User: The target is histidinol-phosphate aminotransferase from Spirochaetota.

Target sequence: MKLKANIASLEAYSPGKTAYGAEKLSSNENPLGPSPKARQAIEAVLGQIHRYPDGASTELRRRLAALWNTVPENLIIGSGSDEVFSLIAAAWLASGENAVSAKQTFSQYRYAVTLFGGTMREANLKEGKYNPEKMAALTDSQTRIVFICNPNNPTGTYLNANELAAFIDLLPKDIIIVIDEAYADFADAPDFPNSKQLLRQYDNIVITRTFSKLYGIAGLRVGYGIGSAEICQGAERASMPFNVNVPAQAAACAALDDAEHRQATLELVRREKDFLYREFTRRGYFFYPTQANFICFNAGKPASELWEFIARRGISIRDLNSFGLPDMVRYTIGRREHNERLLAILDELKHHV

Starting minibinder: MSIREIINELYHALFYVRLPKMKIRRRNNDDDDDDDDDDDDDDDDDDDDDNGEAIKALSAAEKIIEEMLEILYAEHDKQQRQ

Co-folded model of the target and the binder:
């Protein structure tokens, strides 16, 4: 038997380097944990997990439609936003066609495209940001999808409202433009794009969001896309039945109601980001100013050496070699005690040169 | 602009000072991959003496930005107590 060539070309998933017993600050998870309302909703449905879920995620879809001032037909719900990327690729990209994204960005875009026999064309970032001119230059008559991560994982950088609109305007209108906003809730720049306005202006975009970061339910695997009914209902045809599990639907709905947990999370991230900016600046570290809940930085060592030193001392961070940033690491902004512990470890490393 | 907004702009300025310093250190480490991610067509010679002057100038700019940040944080912290 022969493995399909496109599947053989995929790197097998490599879980990041393992730091057994370490505090995990490598995957941009919420340091406050899940919403208390989401936890309560999970408990309330544990007795029902022997049953299949609502196959259309009806209540969650209704709630999100209301939140986004749209109709349920303009949504696609997935087992994480990772599945939403795969459903869009499955439905809208034929084998032999191509997609465009950045090189130093979330790897799931390339994975989704390659899984369905497409080619991902990648442009390097410019000063840590997506590069519209180079990405547009990579498009041709076979290009079906452009992926934009905004704020970008792993740099935390962003295209502002004018830049993003100008980029969309550069692209043919028959290309689907996926704007991954997994981290957009953390953005506080006054010029950050308005997603609802973009959805009113363009009928070829899909905004994706997740419950994994702000809402603290990464382990339940629930996310969504918002776009035209044509794009979303086309992608829905590629969905497995019952793709979003019972606790995930209940928890996501409840999390939407937990404004206190969301506000506490945003306040923590903003406060601790400011603290880390000050402390990294004082230490002379290079870092990207970030609109996300993480900081990409360089501490004067190769990423793998930095990772191992920190891991041995109880904190797991992300080595960015696999993102094409071999000198960089990404740190999930944590509670003060973890951020202080990181700084102490980094100070200790300075003395082990 | 509020004090917070000015602080945020100074972090962007700091990034633009520190980015060239980081690129210079990459070249000095004799990295055979000299395709950088910029569309800068500068095929620089790797003269370490010229890089030393560049790092010195960038470090001076960096220090000024850091001093401005300290002043602004002191004022910001004062306003937050009110």
């Amino acid at each position: 038997m022969k493995l399909k060539a496109n599947i053989a070309s995929l790197e097998a998933y490599s879980p990041g380097k393992t730091a057994y017993g370490a505090e995990k600050l490598s995957s941009n998870e919420n340091p406050l944990g899940p919403s208390p309302k989401a936890r309560q909703a999970i408990e309330a449905v544990l007795g029902q997990i022997h049953r299949y879920p609502d196959g259309a995620s009806t209540e969650l879809r209704r709630r999100l439609a209301a939140l986004w001032n749209t109709v349920p037909e303009n949504l696609i719900i997935g087992s994480g936003s990772d599945e939403v990327f795969s459903l869009i690729a499955a439905a809208w990209l034929a084998s032999g066609e191509n997609a465009v994204s950045a090189k130093q960005t979330f790897s799931q875009y390339r994975y989704a495209v390659t899984l369905f026999g497409g080619t991902m064309r990648e442009a390097n970032l410019k000063e840590g940001k997506y590069n519209p001119e180079k990405m547009a230059a990579l498009t041709d008559s076979q290009t079906r999808i452009v992926f934009i991560c905004n704020p970008n994982n792993p740099t935390g950088t962003y295209l502002n409202a004018n830049e993003l609109a100008a980029f969309i305007d550069l692209l043919p209108k028959d290309i689907i433009i996926v704007i991954d906003e997994a981290y957009a809730d953390f953005a506080d720049a006054p010029d950050f794009p308005n997603s609802k306005q973009l959805l009113r202006q363009y009928d070829n975009i899909v905004i994706t969001r997740t419950f994994s970061k702000l809402y603290g339910i990464a382990g339940l695997r629930v996310g969504y896309g918002i776009g035209s009914a044509e794009i979303c209902q086309g992608a829905e045809r590629a969905s497995m039945p019952f793709n979003v599990n019972v606790p995930a639907q209940a928890a996501a709905c409840a999390a939407l109601d937990d404004a206190e947990h969301r506000q506490a999370t945003l306040e923590l991230v903003r406060r601790e980001k400011d603290f880390l900016y000050r402390e990294f600046t004082r230490r002379g570290y290079f870092f990207y100013p970030t609109q996300a809940n993480f900081i990409c930085f360089n501490a004067g060592k190769p990423a793998s050496e930095l990772w191992e030193f920190i891991a041995r001392r109880g904190i797991s961070i992300r080595d960015l070699n696999s993102f094409g940033l071999p000198d960089m690491v990404r740190y999930t902004i944590g509670r003060r005690e973890h951020n202080e512990r990181l700084l102490a470890i980094l100070d200790e490393l300075k003395h082990h040169v | 602009m509020s004090i917070r907004e000015i602080i945020n702009e100074l972090y962007h300025a700091l990034f633009y000072v520190r980015l060239p310093k980081m690129k210079i250190r990459r070249r000095n480490n004799d990295d055979d991959d000299d395709d950088d991610d910029d569309d800068d067509d500068d095929d620089d010679d790797d003269d370490d003496d010229d890089n030393g002057e560049a790092i010195k100038a960038l470090s001076a700019a960096e220090k000024i930005i850091e001093e401005m940040l300290e002043i602004l944080y002191a004022e910001h912290d004062k306003q937050q107590r009110q």

Expert: Every structure here is a prediction, and each verdict on binding is computed from those structures rather than measured.

User: What does the mutation N29R do to the binder?

Expert: It makes no real difference in silico. Neither Asn29 nor its arginine replacement, on helix 1, keeps in contact with the target. The starting design remains the running best.

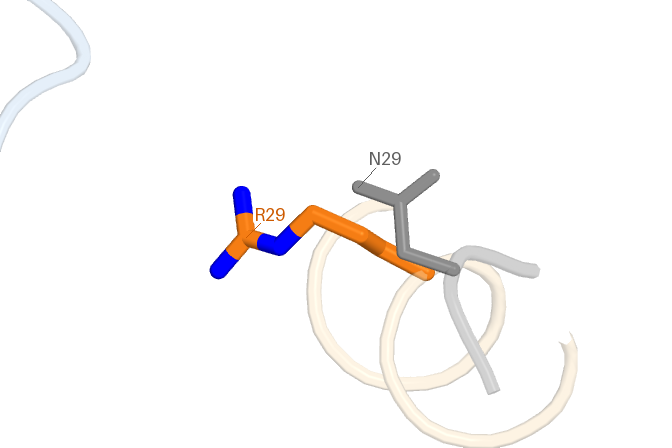
N29R, with the old binder overlaid on the new pose and no target residue in range; close-ups show old side chains in gray, new ones in orange and target residues in blue. Only one of the repeated predictions is pictured each time, with dashes for its possible hydrogen bonds; the discussion ignores those that don't recur across predictions.

User: What about F15E?

Expert: This candidate underperforms in silico and is dropped. Phe15, on binder helix 1, lies against the target's loop residues Glu127, Phe286, Tyr288 and Pro289. Glutamate keeps all but Glu127, the binder repositions, and its Tyr16 loses Glu127 too. A negative charge probably suits neither the largely nonpolar patch nor its acidic neighbor.

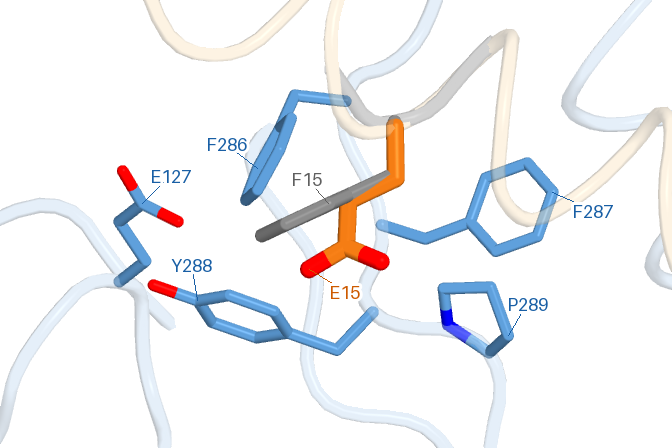
F15E beside target Glu127, Phe286, Tyr288 and Pro289.

User: And F15E together with H12M and Y16K?

Expert: The combination also underperforms the starting design in silico, so it is set aside. On helix 1, Met12 meets target Pro289 as histidine did, but Glu15 and Lys16 both lack the old contacts with target Glu127. The binder shifts, and its Arg4 ends up near the like-charged target Arg270. Glu15 may be responsible, but the other mutations are not tested separately.

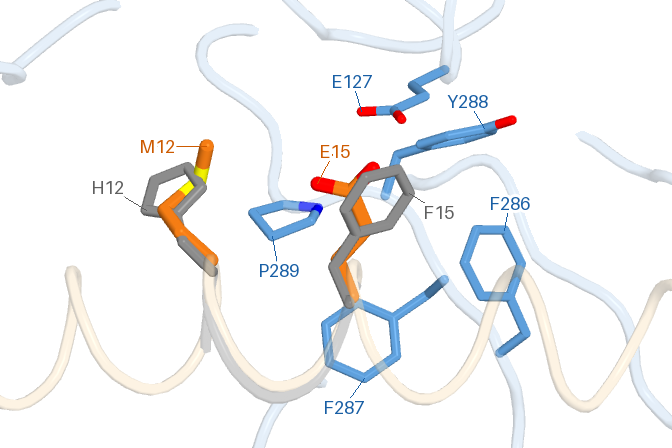
F15E and H12M near target Glu127, Phe286, Tyr288 and Pro289.

User: How does F15A fare?

Expert: It outperforms the starting design in silico and becomes the running best. Of the ring's former target partners, alanine keeps only Pro289, and binder Glu66 leaves target Thr281 as the binding position adjusts. Lost contacts do not explain a gain, but a small, uncharged side chain may let the helix settle more comfortably.

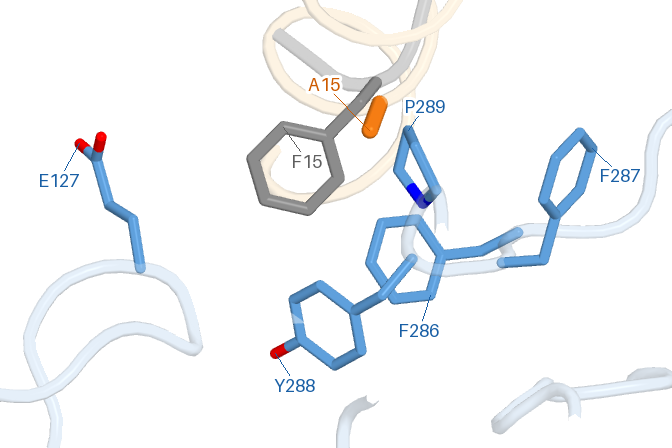
F15A facing target Glu127, Phe286, Tyr288 and Pro289.

User: What happens with A15R?

Expert: In silico, it underperforms the running best by a wide margin. Where Ala15 rested on target Pro289, the new contacts are unknown, because the binder can no longer be placed reliably. Both charges have now fared poorly here, and arginine's length may add crowding. Alanine stays.

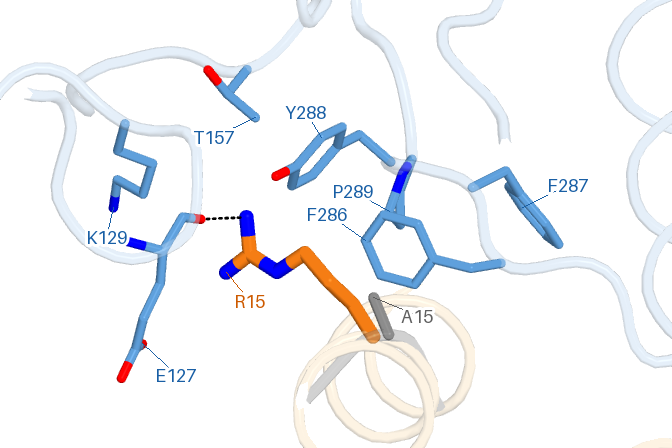
A15R amid target Glu127, Lys129, Phe286, Tyr288 and Pro289.

User: What does E62D do?

Expert: The candidate outperforms the running best in silico and replaces it. Binder position 62, on helix 2, has no lasting contact with the target as either glutamate or the shorter aspartate. Binder Glu66, about a turn away, does regain target Thr281. The benefit may be indirect, and the contacts do not settle its cause.

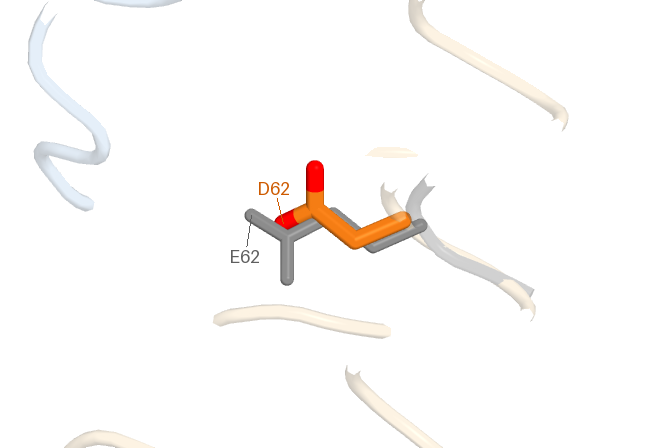
E62D, with no target residue near enough to draw.

User: How about R18W?

Expert: It heavily underperforms in silico and is discarded. Arg18, on binder helix 1, hydrogen-bonds to the backbone of target Thr281 and Tyr285 and lies along Thr281, Gly284 and Phe286, where a helix gives way to a loop. With tryptophan, no dependable binding position emerges. A rigid ring probably cannot replace arginine's reach and its multiple hydrogen-bond donors.

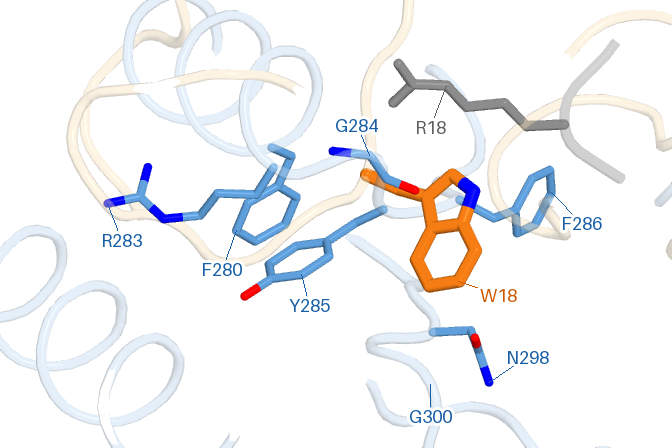
R18W overlaid on the earlier design's pose, near target Phe280, Gly284, Tyr285 and Phe286.

User: What comes of H12Q, L19Y and Y73L together?

Expert: Together they outperform the running best in silico, and all three carry forward. On helix 1, Gln12 preserves histidine's contact with target Pro289, while Tyr19 keeps leucine's contact with target Phe286 but not Glu127. On helix 2, Leu73 stays against target Arg278 but gives up tyrosine's hydrogen bond and packing with Asp274.

Elsewhere, binder Arg4 loses its salt bridge to target Asp274. Binder Arg18 adds a hydrogen bond to the backbone of target Phe280, and binder Lys23 and Asp77 form salt bridges with target Asp327 and Arg278, respectively. These gains may outweigh the losses, though no single mutation can be credited.

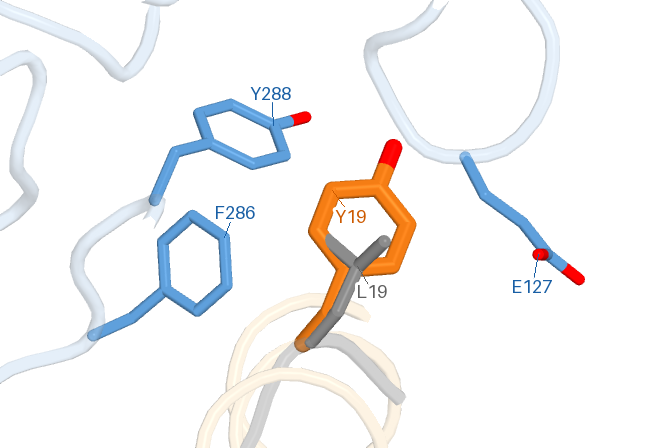
L19Y beside target Glu127, Phe286 and Tyr288.

User: And R26S?

Expert: The result is about even in silico, so the running best keeps Arg26. That helix 1 residue leans on target Asp327 and forms a salt bridge with it, whereas serine only grazes it. Binder Arg4 regains its bridge to target Asp274, which may compensate, or Lys23 may serve Asp327 well enough alone.

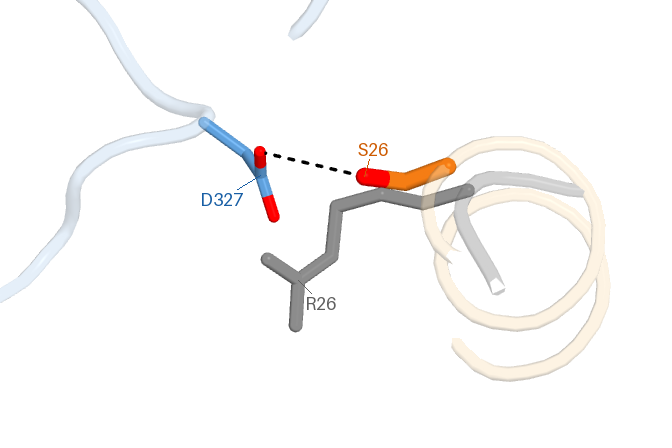
R26S next to target Asp327.

User: What does D35S change?

Expert: Performance in silico is essentially unchanged, and the mutation is not kept. Position 35 lies in the binder's acidic loop, and neither aspartate nor serine there engages the target consistently.

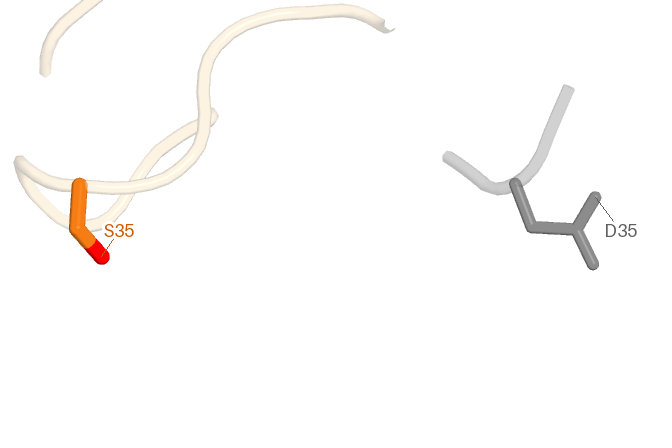
D35S, with the old binder overlaid on the new pose and no target residue in range.

User: How does N29R do on the current running best?

Expert: It ties in silico, so Asn29 stays. The asparagine makes no stable contact, and the longer arginine just brushes target Gly300, apparently too lightly to matter.

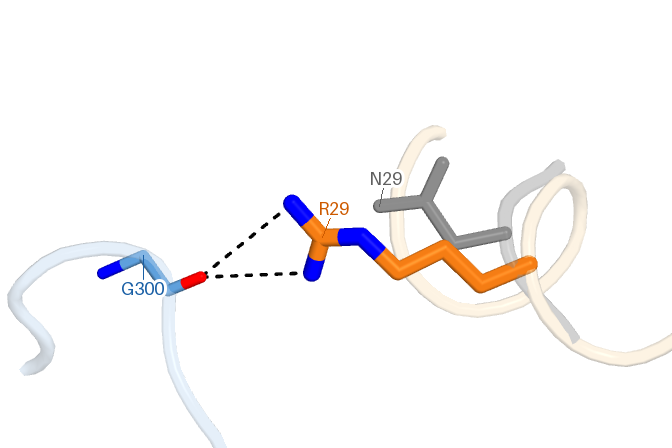
N29R near target Gly300.

User: What about Y11W, L14M and D77W?

Expert: This candidate underperforms badly in silico and is dropped. In the running best, Tyr11 and Leu14 on helix 1 cover the target's Tyr277 and Phe287 and its Thr281, respectively, while Asp77 on helix 2 pairs with target Arg278. The variant has no trustworthy placement. Added bulk or the removed charge could be at fault, but the effects cannot be separated.

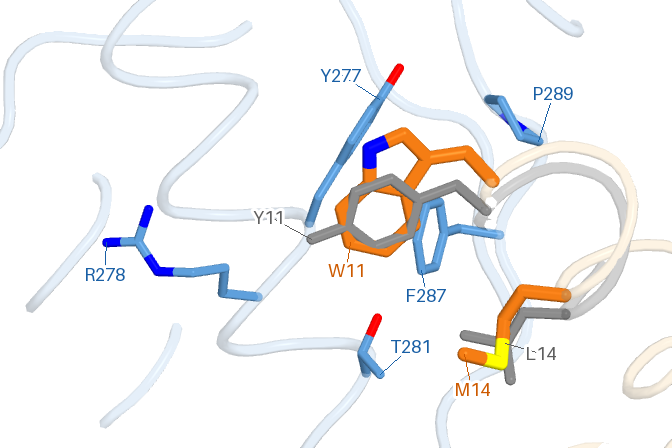
Y11W and L14M by target Tyr277, Thr281 and Phe287.

User: And M22N, E66S and D77W?

Expert: In silico, the set underperforms by a large margin, leaving the running best in place. Met22 on helix 1 nestles against target Phe286, Asn298 and Met328, and the shorter, polar asparagine holds none of them. On helix 2, Ser66 only skims target Thr281, where glutamate packed, and Trp77 trades the salt bridge with target Arg278 for a glancing touch.

Binder Lys23 and Arg26 also release target Asp327, and binder Arg18 loses its bond to target Phe280. Binder Arg4 picks up target Asp274 and binder Tyr19 reaches target Glu127 and Tyr288, apparently without making up for this. The blame cannot be assigned to one mutation.

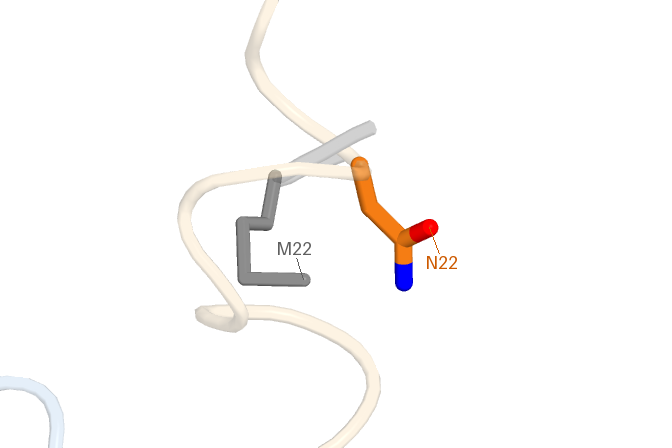
M22N, with the old binder overlaid on the new pose and no target residue close enough to show.

User: How do Q12Y, R18I and Y19T fare?

Expert: They sharply underperform in silico and are not adopted. These helix 1 mutations replace Gln12 against target Pro289, Tyr19 against target Phe286, and Arg18 with its bonds to the target backbone. Where the variant sits is uncertain. Isoleucine's side chain cannot make those hydrogen bonds, which fits the R18W result, though the other mutations may contribute.

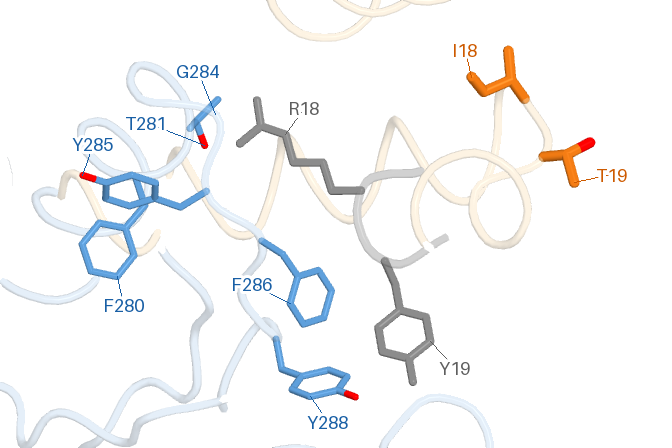
R18I and Y19T overlaid on the earlier design's pose, near target Phe280, Thr281, Tyr285 and Phe286.

User: Which design is best overall?

Expert: The one carrying H12Q, F15A, L19Y, E62D and Y73L. It far outperforms the starting design in silico, and its interface is predicted with confidence.

Final sequence: MSIREIINELYQALAYVRYPKMKIRRRNNDDDDDDDDDDDDDDDDDDDDDNGEAIKALSAADKIIEEMLEILLAEHDKQQRQ

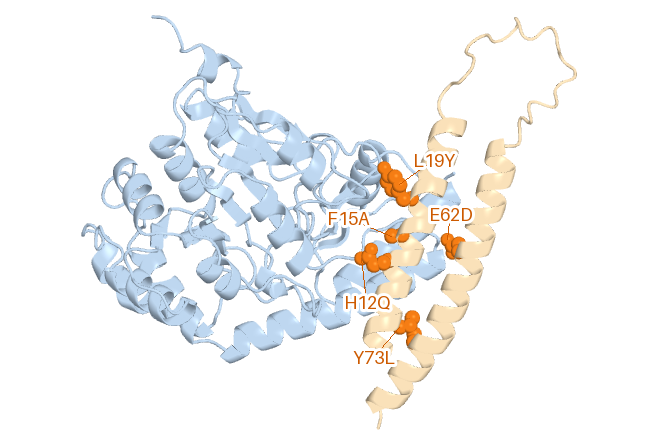
The final complex, with the target in pale blue, the binder in pale orange and side chains that differ from the start as orange spheres.

User: What does this target want from a binder?

Expert: The predictions favor arginine at binder position 18, hydrogen-bonding to the backbone of target Phe280, Thr281 and Tyr285, and a small, uncharged alanine at position 15 against target Pro289.

Around these, the favored design packs aromatic or nonpolar side chains onto the target: Tyr11 on Tyr277 and Phe287, Leu14 on Thr281, Tyr19 and Met22 on Phe286, and Leu73 on Arg278. Binder Glu66 rests on target Thr281, while binder Lys23 and Asp77 supply opposite charges to target Asp327 and Arg278. The evidence for these positions comes only from contacts and combined mutations. Binder Asp62 helps without a direct contact, and the substitutions tried at 26, 29 and 35 matter little.

The predictions argue against a charge at position 15 and against swapping Arg18 for a hydrophobic residue. More tentatively, they discourage enlarging Tyr11, shortening Met22 or replacing Asp77 with tryptophan.